# Designing a minibinder for a DUF2336 protein

A tryptophan lies among leucines and a methionine in a largely helical site on the target, a DUF2336 domain-containing protein from Alphaproteobacteria. Charged side chains accompany this nonpolar patch.

Target sequence: MLLGTILKRLDDDGDAAVALEAIGDIVLLTEVAAMAAAYDETVGEYVSGAARRFAADAASEDWLALMTAIERNDDPARAVLERMVRWSLTRDGAGPAASGCNCRDGGPGDVPR

The starting design is an 84-residue minibinder that meets the site with helices 1 and 3.

Starting sequence: NESEAAEILIEAFAMADKVLEEVEEEAENLSKEELEKLGEKAMKELEEELKEFLKENGNVSEDKAEEIMRIVMYYFKEMFRLLN

Backbone model:
């Protein structure tokens, strides 16, 4: 499955949710669900958004790493999805809203993604 | 904006995928030299198509368009090597 096809599939929230669940990584799914909830999103909305944010904002080094993962993986669709989601989780976790304090000042939605 | 840049990049990858599929069909029974020539021709065709596409989509900056071109052409080159 080629990268353009994978990206178009991930643009649909339903397909994105199914694709994440199909990985079978319960720790990853739990992390995504928690972050999605912090942004008032479904899991599918978060995953689809992660792919779009990656496409818009990822640096050249992120793209190189993604393409290396495609080359080395029996399941390129899973590799792409997992890498984009972890990239998004890292970015969202580094934001001001993820300070670790329970005193939220309006949630993550107050900060541009 | 970011949403438009993402859509443009996704479509650019779709254009590369279409060329990769066409080339894969043509690559059957080719010698190594013929395959290399096919790849070079396909790369030039894709590059020209992408330039026209990005020019028509003036919503992205010239710097962003060049970045998109580099990413997608690198992807094409690596996938062509893997698939053929």
């Amino acid at each position: 499955m080629l990268l353009g096809t994978i990206l178009k599939r991930l643009d649909d929230d339903g397909d994105a949710a199914v694709a994440l669940e199909a990985i079978g990584d319960i720790v990853l799914l739990t992390e995504v669900a928690a972050m999605a909830a912090a942004y008032d999103e479904t899991v599918g909305e978060y995953v689809s958004g992660a792919a779009r944010r990656f496409a818009a904002d990822a640096a050249s080094e992120d793209w190189l790493a993604l393409m290396t993962a495609i080359e080395r993986n029996d399941d390129p669709a899973r590799a792409v999805l997992e890498r984009m989601v972890r990239w998004s989780l890292t970015r969202d976790g580094a934001g001001p809203a993820a300070s670790g304090c329970n005193c939220r000042d309006g949630g993550p939605g107050d900060v541009p993604r | 904006n970011e949403s438009e840049a993402a859509e443009i990049l996704i479509e650019a990858f779709a254009m590369a995928d279409k060329v990769l599929e066409e080339v894969e069909e043509e690559a059957e029974n080719l010698s190594k030299e013929e395959l290399e020539k096919l790849g070079e021709k396909a790369m030039k065709e894709l590059e020209e198509e992408l330039k026209e596409f990005l020019k028509e989509n003036g919503n992205v900056s010239e710097d962003k368009a060049e970045e998109i071109m580099r990413i997608v052409m690198y992807y094409f080159k690596e996938m062509f090597r893997l698939l053929n």

All structures and outcomes here are computed, and none has been checked by experiment. Each trial alters the baseline, meaning the best design so far.

## Y75R

Q: What happens when arginine replaces Tyr75 in the binder's helix 3?

A: Predicted affinity is much lower. Arginine still lies against target Leu3 and Met67, but the hydrogen bond to the Leu3 backbone disappears. A flexible, charged side chain probably suits these nonpolar neighbours less than an aromatic ring does.

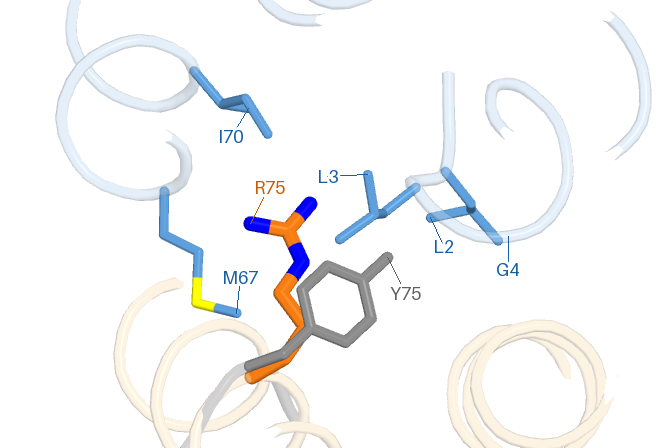
Y75R near target Leu3 and Met67, with the old side chain gray, the new one orange and target residues blue. Dashes in these pictures mark polar contacts in a single prediction; the discussion ignores those that don't recur across predictions.

## E78R

Q: What does reversing a charge in helix 3 with E78R do?

A: It is predicted to boost binding and joins the baseline. Binder Glu78 sits near target Glu71, another negative charge. Arginine turns that likely repulsion into a salt bridge, while hydrogen bonding to target Thr68 and resting against Met67.

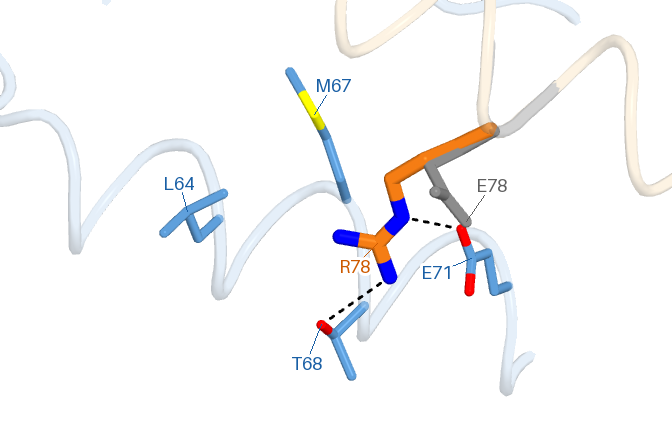
E78R beside target Met67, Thr68 and Glu71.

## A5V, L9A and A42S

Q: How do A5V and L9A in helix 1 fare with A42S in helix 2?

A: They come out ahead in the prediction, and all three are carried forward. Binder Val5 gains contact with target Ala56, while the shortened side chain at position 9 keeps target Ala55 but gives up Trp63. Position 42 has no steady partner on the target before or after. No single substitution can take the credit.

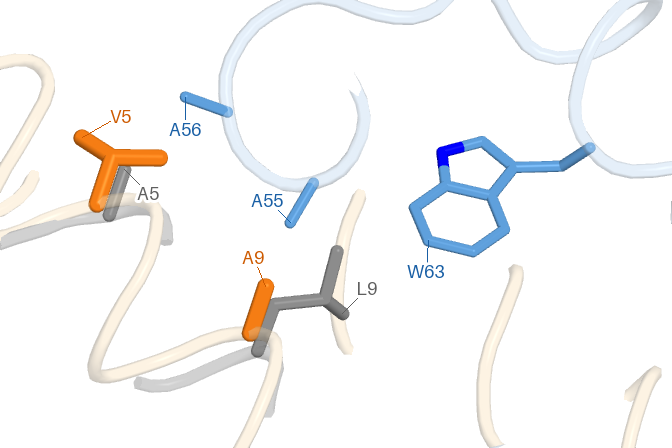
L9A and A5V with target Ala55, Ala56 and Trp63.

## A14Y, D17M and R78F

Q: What follows from combining A14Y, D17M and R78F?

A: The design is far less likely to bind, by the model, which finds no reliable placement for it. Methionine cannot reproduce binder Asp17's hydrogen bonds to the backbone of target Gly4 and Thr5, and phenylalanine cannot form a salt bridge with target Glu71. Either loss could contribute.

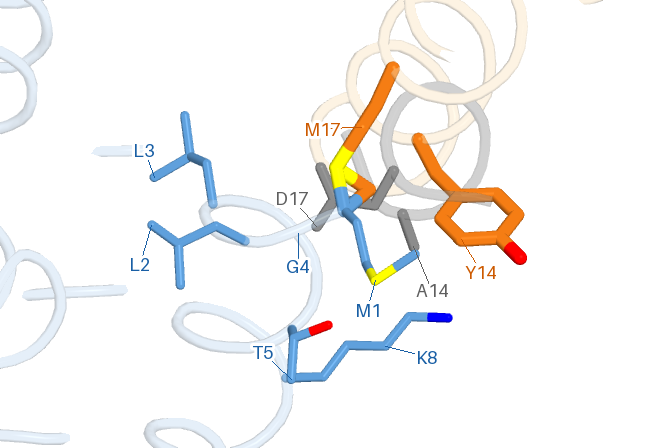
D17M and A14Y near target Gly4, Thr5 and Lys8.

## F13M, D17Q, K64R and Y74F

Q: Where do F13M, D17Q, K64R and Y74F leave the design?

A: It falls far behind in the prediction. Binder Met13 and Phe74 keep their predecessors' partners, Gln17 adds a hydrogen bond to target Thr5, and binder Arg64 bonds to the backbone of target Ala55 and Ala58 as well as Ala56. These contacts do not explain the drop.

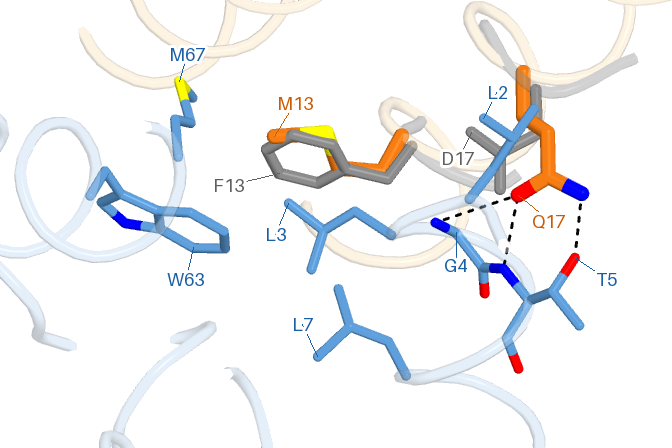
D17Q and F13M with target Gly4, Thr5, Leu7 and Trp63.

## I10Q, F13D and R70L

Q: How does the model respond to I10Q, F13D and R70L?

A: Predicted affinity is far lower, and the binder's position becomes uncertain. In the baseline, Ile10 touches target Leu7 and Lys8, and binder Phe13 covers target Leu3, Leu7 and Trp63, whereas binder Arg70 only grazes the site. Burying polar groups against that patch, especially a charged aspartate, is probably costly.

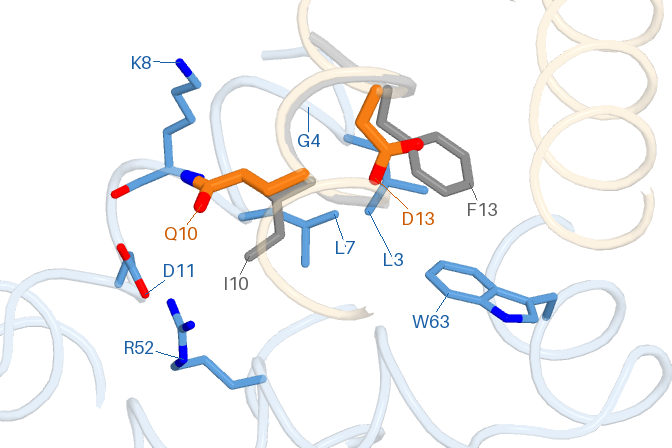
F13D and I10Q laid onto the baseline's pose, near target Leu3, Leu7 and Trp63.

## I71L

Q: Does moving a side-chain branch with I71L matter?

A: Predicted affinity is about the same, so the baseline keeps Ile71. Leucine stays on target Trp63 and trades Met67 for Ser60, while binder Phe13 picks up Met67. Either nonpolar shape seems to serve.

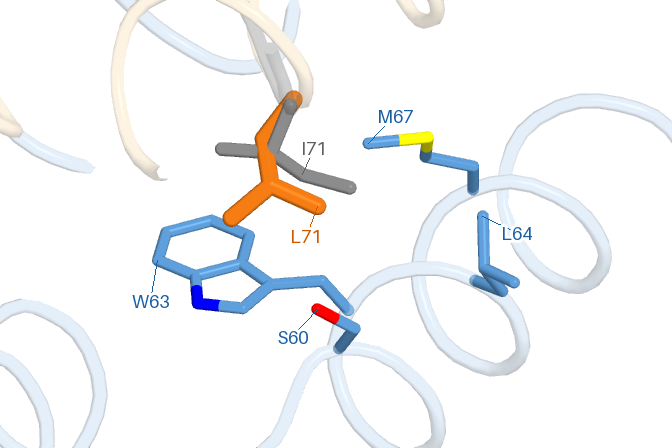
I71L among target Ser60, Trp63 and Met67.

## E7Y, A9I, Y75I and R78Y

Q: What is the effect of E7Y, A9I, Y75I and R78Y?

A: Together they are predicted to diminish binding sharply. The new tyrosines give up salt bridges to target Arg52 and Glu71, although a hydrogen bond to Glu71 forms. Binder Ile75 no longer reaches target Leu3, and position 9 gains no partner. The changes in helix 3 are plausible causes, but neither is isolated.

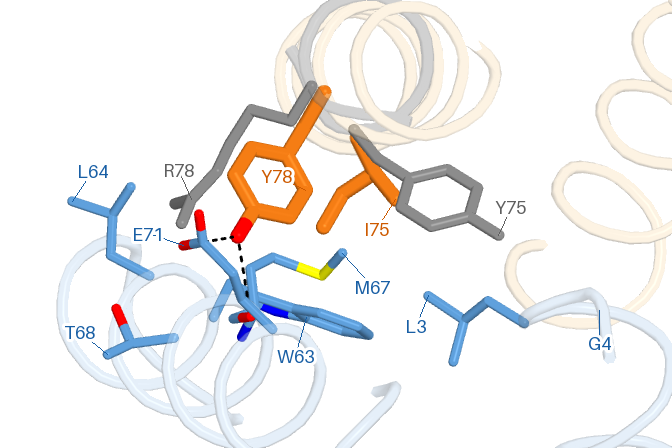
R78Y and Y75I with target Leu3, Met67 and Glu71.

## A6T, E67S, Y75R and R78L

Q: What comes of A6T, E67S, Y75R and R78L?

A: By the model, this variant is much less likely to bind, and no dependable complex emerges. Y75R is already unfavorable alone, and leucine at 78 cannot make arginine's polar bonds to target Thr68 and Glu71. Those changes could mask any effect of the other two.

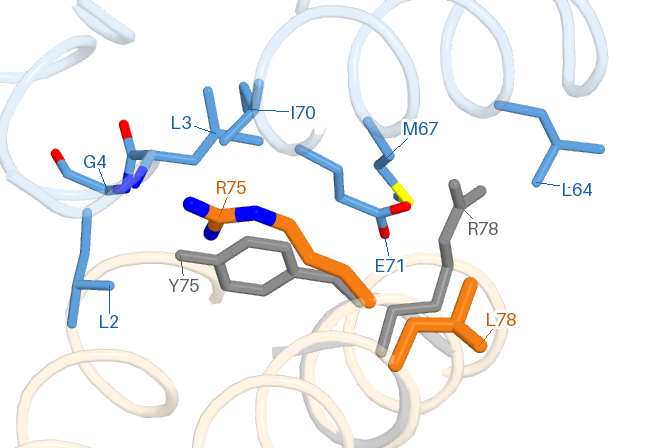
R78L and Y75R laid onto the baseline's pose, near target Leu3, Met67 and Glu71.

## A6E, A14W, D17F and I71Y

Q: How does the site take to A6E, A14W, D17F and I71Y?

A: The design comes out far behind in the prediction, with no trustworthy bound arrangement. Every new side chain is larger, so crowding is possible, for instance where binder Ala14 faces target Gly4 and Lys8. Phenylalanine at 17 also lacks the oxygens that bond to the target backbone.

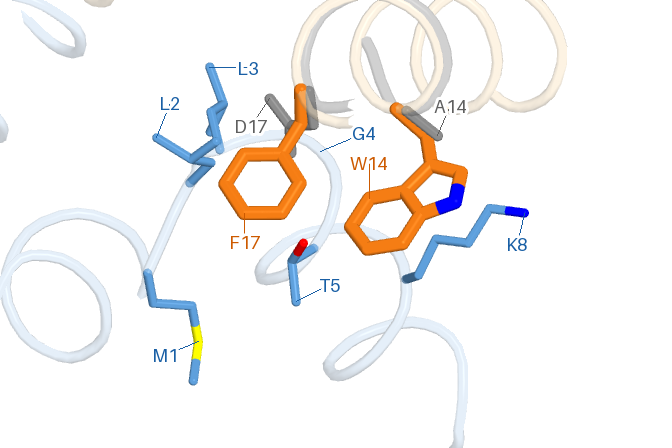
D17F and A14W laid onto the baseline's pose, near target Gly4, Thr5 and Lys8.

## A14D, Y75F and R78Y

Q: What do A14D, Y75F and R78Y do together?

A: Predicted affinity is much lower, despite a new salt bridge from binder Asp14 to target Lys8. Position 75 loses its hydrogen bond to the target Leu3 backbone, and position 78 loses its bond to target Thr68 and its salt bridge with Glu71. The added charge pair apparently cannot compensate.

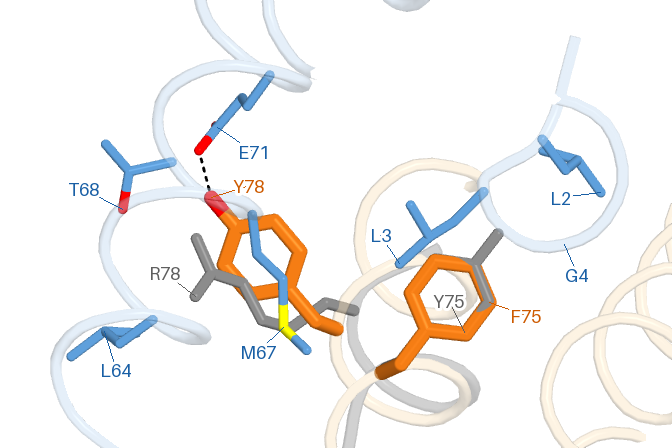
R78Y and Y75F beside target Leu3, Thr68 and Glu71.

## S3A, A14V, I71F and M79F

Q: How do S3A, A14V, I71F and M79F compare with the baseline?

A: They draw level in the prediction and are not kept. Binder Val14 meets target Gly4, position 71 stays on target Trp63, and binder Phe79 spreads over target Met67, Ile70 and Glu71. Meanwhile, positions 3 and 7 lose their polar bonds to target Arg52. Gains and losses may cancel, or may each matter little.

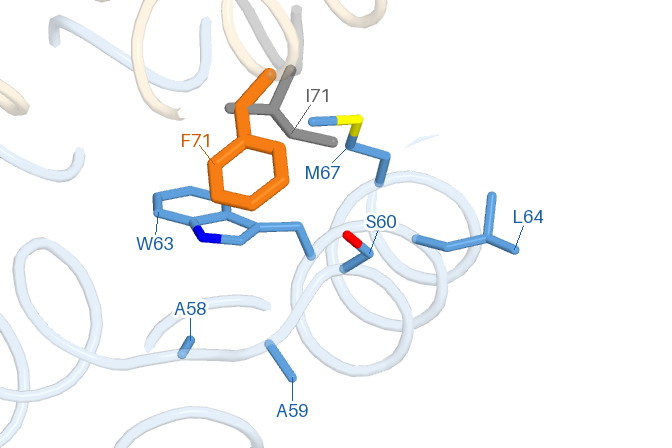
I71F with target Ser60, Trp63 and Met67.

## S3R

Q: What does S3R do at the start of helix 1?

A: Predicted binding is essentially unchanged, and the baseline stands. Binder Arg3 brings a like charge beside target Arg52, which loses its hydrogen bonds to position 3 and its salt bridge with binder Glu7. This suggests that those links contribute little.

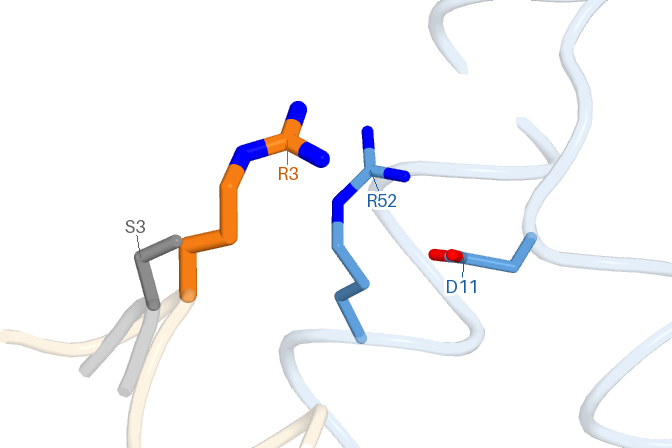
S3R near target Asp11 and Arg52.

## E7V, E11Q, F13Q and L82H

Q: What results from E7V, E11Q, F13Q and L82H?

A: The set is predicted to diminish binding. Binder Gln13 retains target Trp63 but lets go of Leu3 and Leu7. Salt bridges to target Arg52 and Lys8 vanish, the latter becoming a hydrogen bond, while binder His82 settles against target Glu71. Poorer coverage of the leucines is one likely contributor.

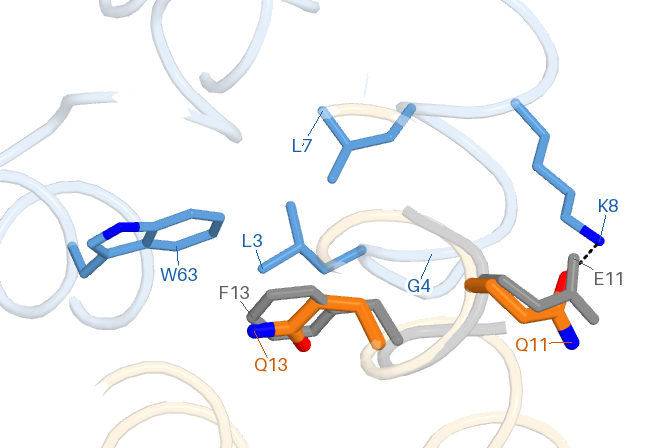
F13Q and E11Q with target Leu3, Leu7, Lys8 and Trp63.

## R78A

Q: What if R78A trims the side chain to a methyl group?

A: Predicted affinity is lower. Alanine only brushes target Glu71, with no salt bridge, and does not reach Thr68 or Met67. Arginine therefore appears to offer more than relief from the original glutamate's repulsion.

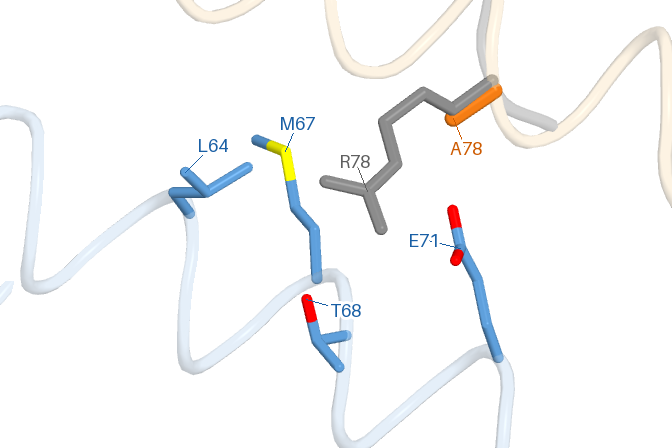
R78A beside target Met67, Thr68 and Glu71.

## A9V, I10T, A14L and I71L

Q: How does the design fare with A9V, I10T, A14L and I71L?

A: It is more likely to bind, by the model, and becomes the baseline. Binder Val9 reaches target Trp63, position 10 keeps target Leu7 and Lys8, and binder Leu14 lies across target Gly4 and Lys8. The polar bonds to target Arg52 disappear. Since I71L alone is neutral, fuller packing along helix 1 is a reasonable explanation.

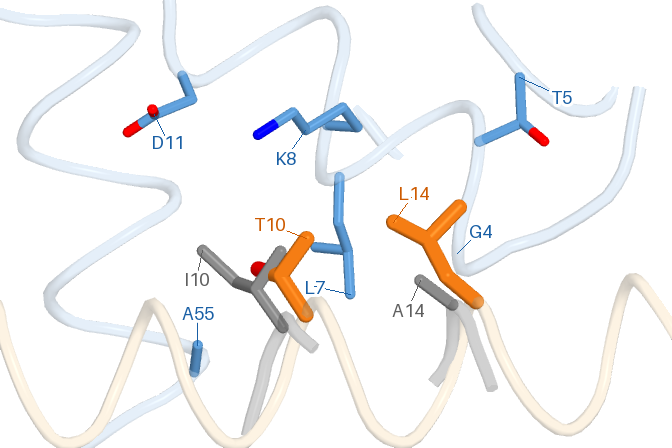
I10T and A14L near target Gly4, Leu7 and Lys8.

## E2W, T10N and R78I

Q: What happens with E2W, T10N and R78I?

A: The variant comes out behind in the prediction. Binder Trp2 removes a negative charge near target Asp57 and covers Arg52, Arg53 and Ala56. However, binder Asn10 loses target Lys8, and isoleucine at 78 forfeits the polar bonds to target Thr68 and Glu71. As R78A suggests, that last change could be enough.

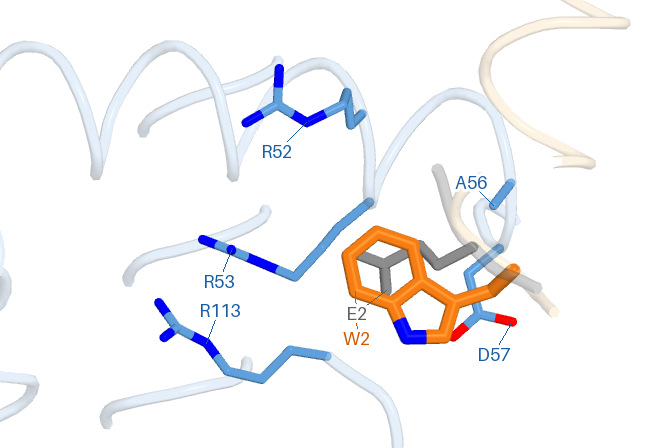
E2W with target Arg52, Arg53, Ala56 and Asp57.

## L71F, Y75R and R78K

Q: How do L71F, Y75R and R78K, all in helix 3, affect the design?

A: They are predicted to diminish binding. Binder Phe71 broadens its contacts, but Arg75 leaves target Leu3 altogether. Lysine at 78 preserves the salt bridge with target Glu71 while missing Met67 and Thr68, so it reproduces only part of arginine's role.

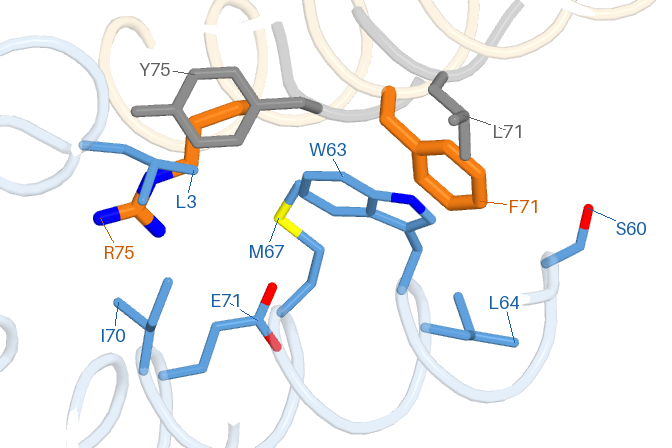
Y75R and L71F among target Leu3, Trp63, Met67 and Ile70.

## F13Y, L20V and Y75F

Q: What does the model make of F13Y, L20V and Y75F?

A: Predicted affinity holds about steady, and the baseline stays. Both rings keep their nonpolar partners, and binder Val20 meets target Leu2. Position 75 loses its hydrogen bond to the target Leu3 backbone, while binder Asp17 gains one. In this setting, the ring at 75 seems more important than its hydroxyl.

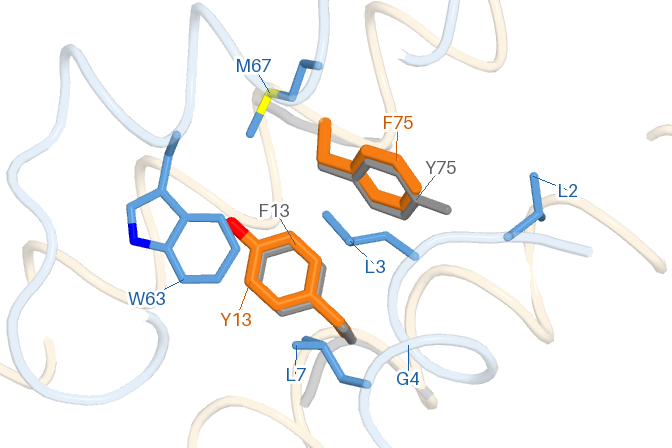
F13Y and Y75F with target Leu3, Leu7, Trp63 and Met67.

## The resulting design

The best design carries A5V, L9V, I10T, A14L, A42S, I71L and E78R relative to the start. Its predicted affinity is far higher, and its interface is modelled with confidence.

Final sequence: NESEVAEIVTEAFLMADKVLEEVEEEAENLSKEELEKLGEKSMKELEEELKEFLKENGNVSEDKAEEIMRLVMYYFKRMFRLLN

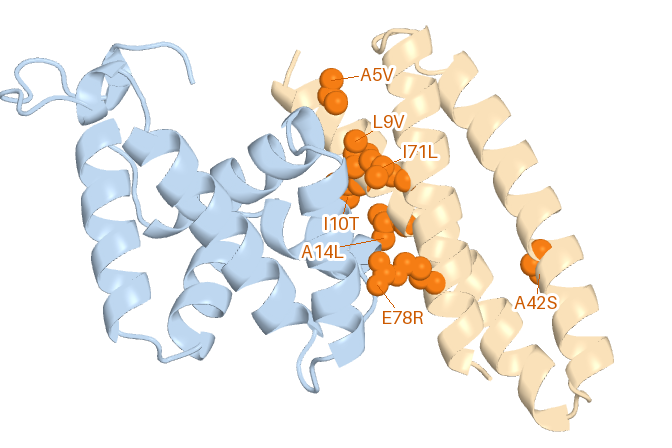
The whole complex, with the target pale blue, the binder pale orange and side chains that differ from the start as orange spheres.

## What this target wants from a binder

The predictions favor aromatic rings at binder positions 13 and 75, together covering target Leu3, Leu7, Trp63 and Met67. Position 71, against target Trp63, accepts isoleucine or leucine. Along helix 1, the favored binder has medium-sized side chains, Val5, Val9, Thr10 and Leu14, although these are supported only in combination.

Among polar contacts, the clearest preference is arginine at 78, which engages target Met67, Thr68 and Glu71 at once. Binder Asp17, bonded to the backbone of target Gly4 and Thr5, also looks worth keeping, though it is never replaced alone. Polar bonds to target Arg52 appear dispensable.

The predictions disfavor arginine at 75 and glutamate or alanine at 78. With less certainty, they also argue against nonaromatic residues at 13 and large nonpolar ones at 17.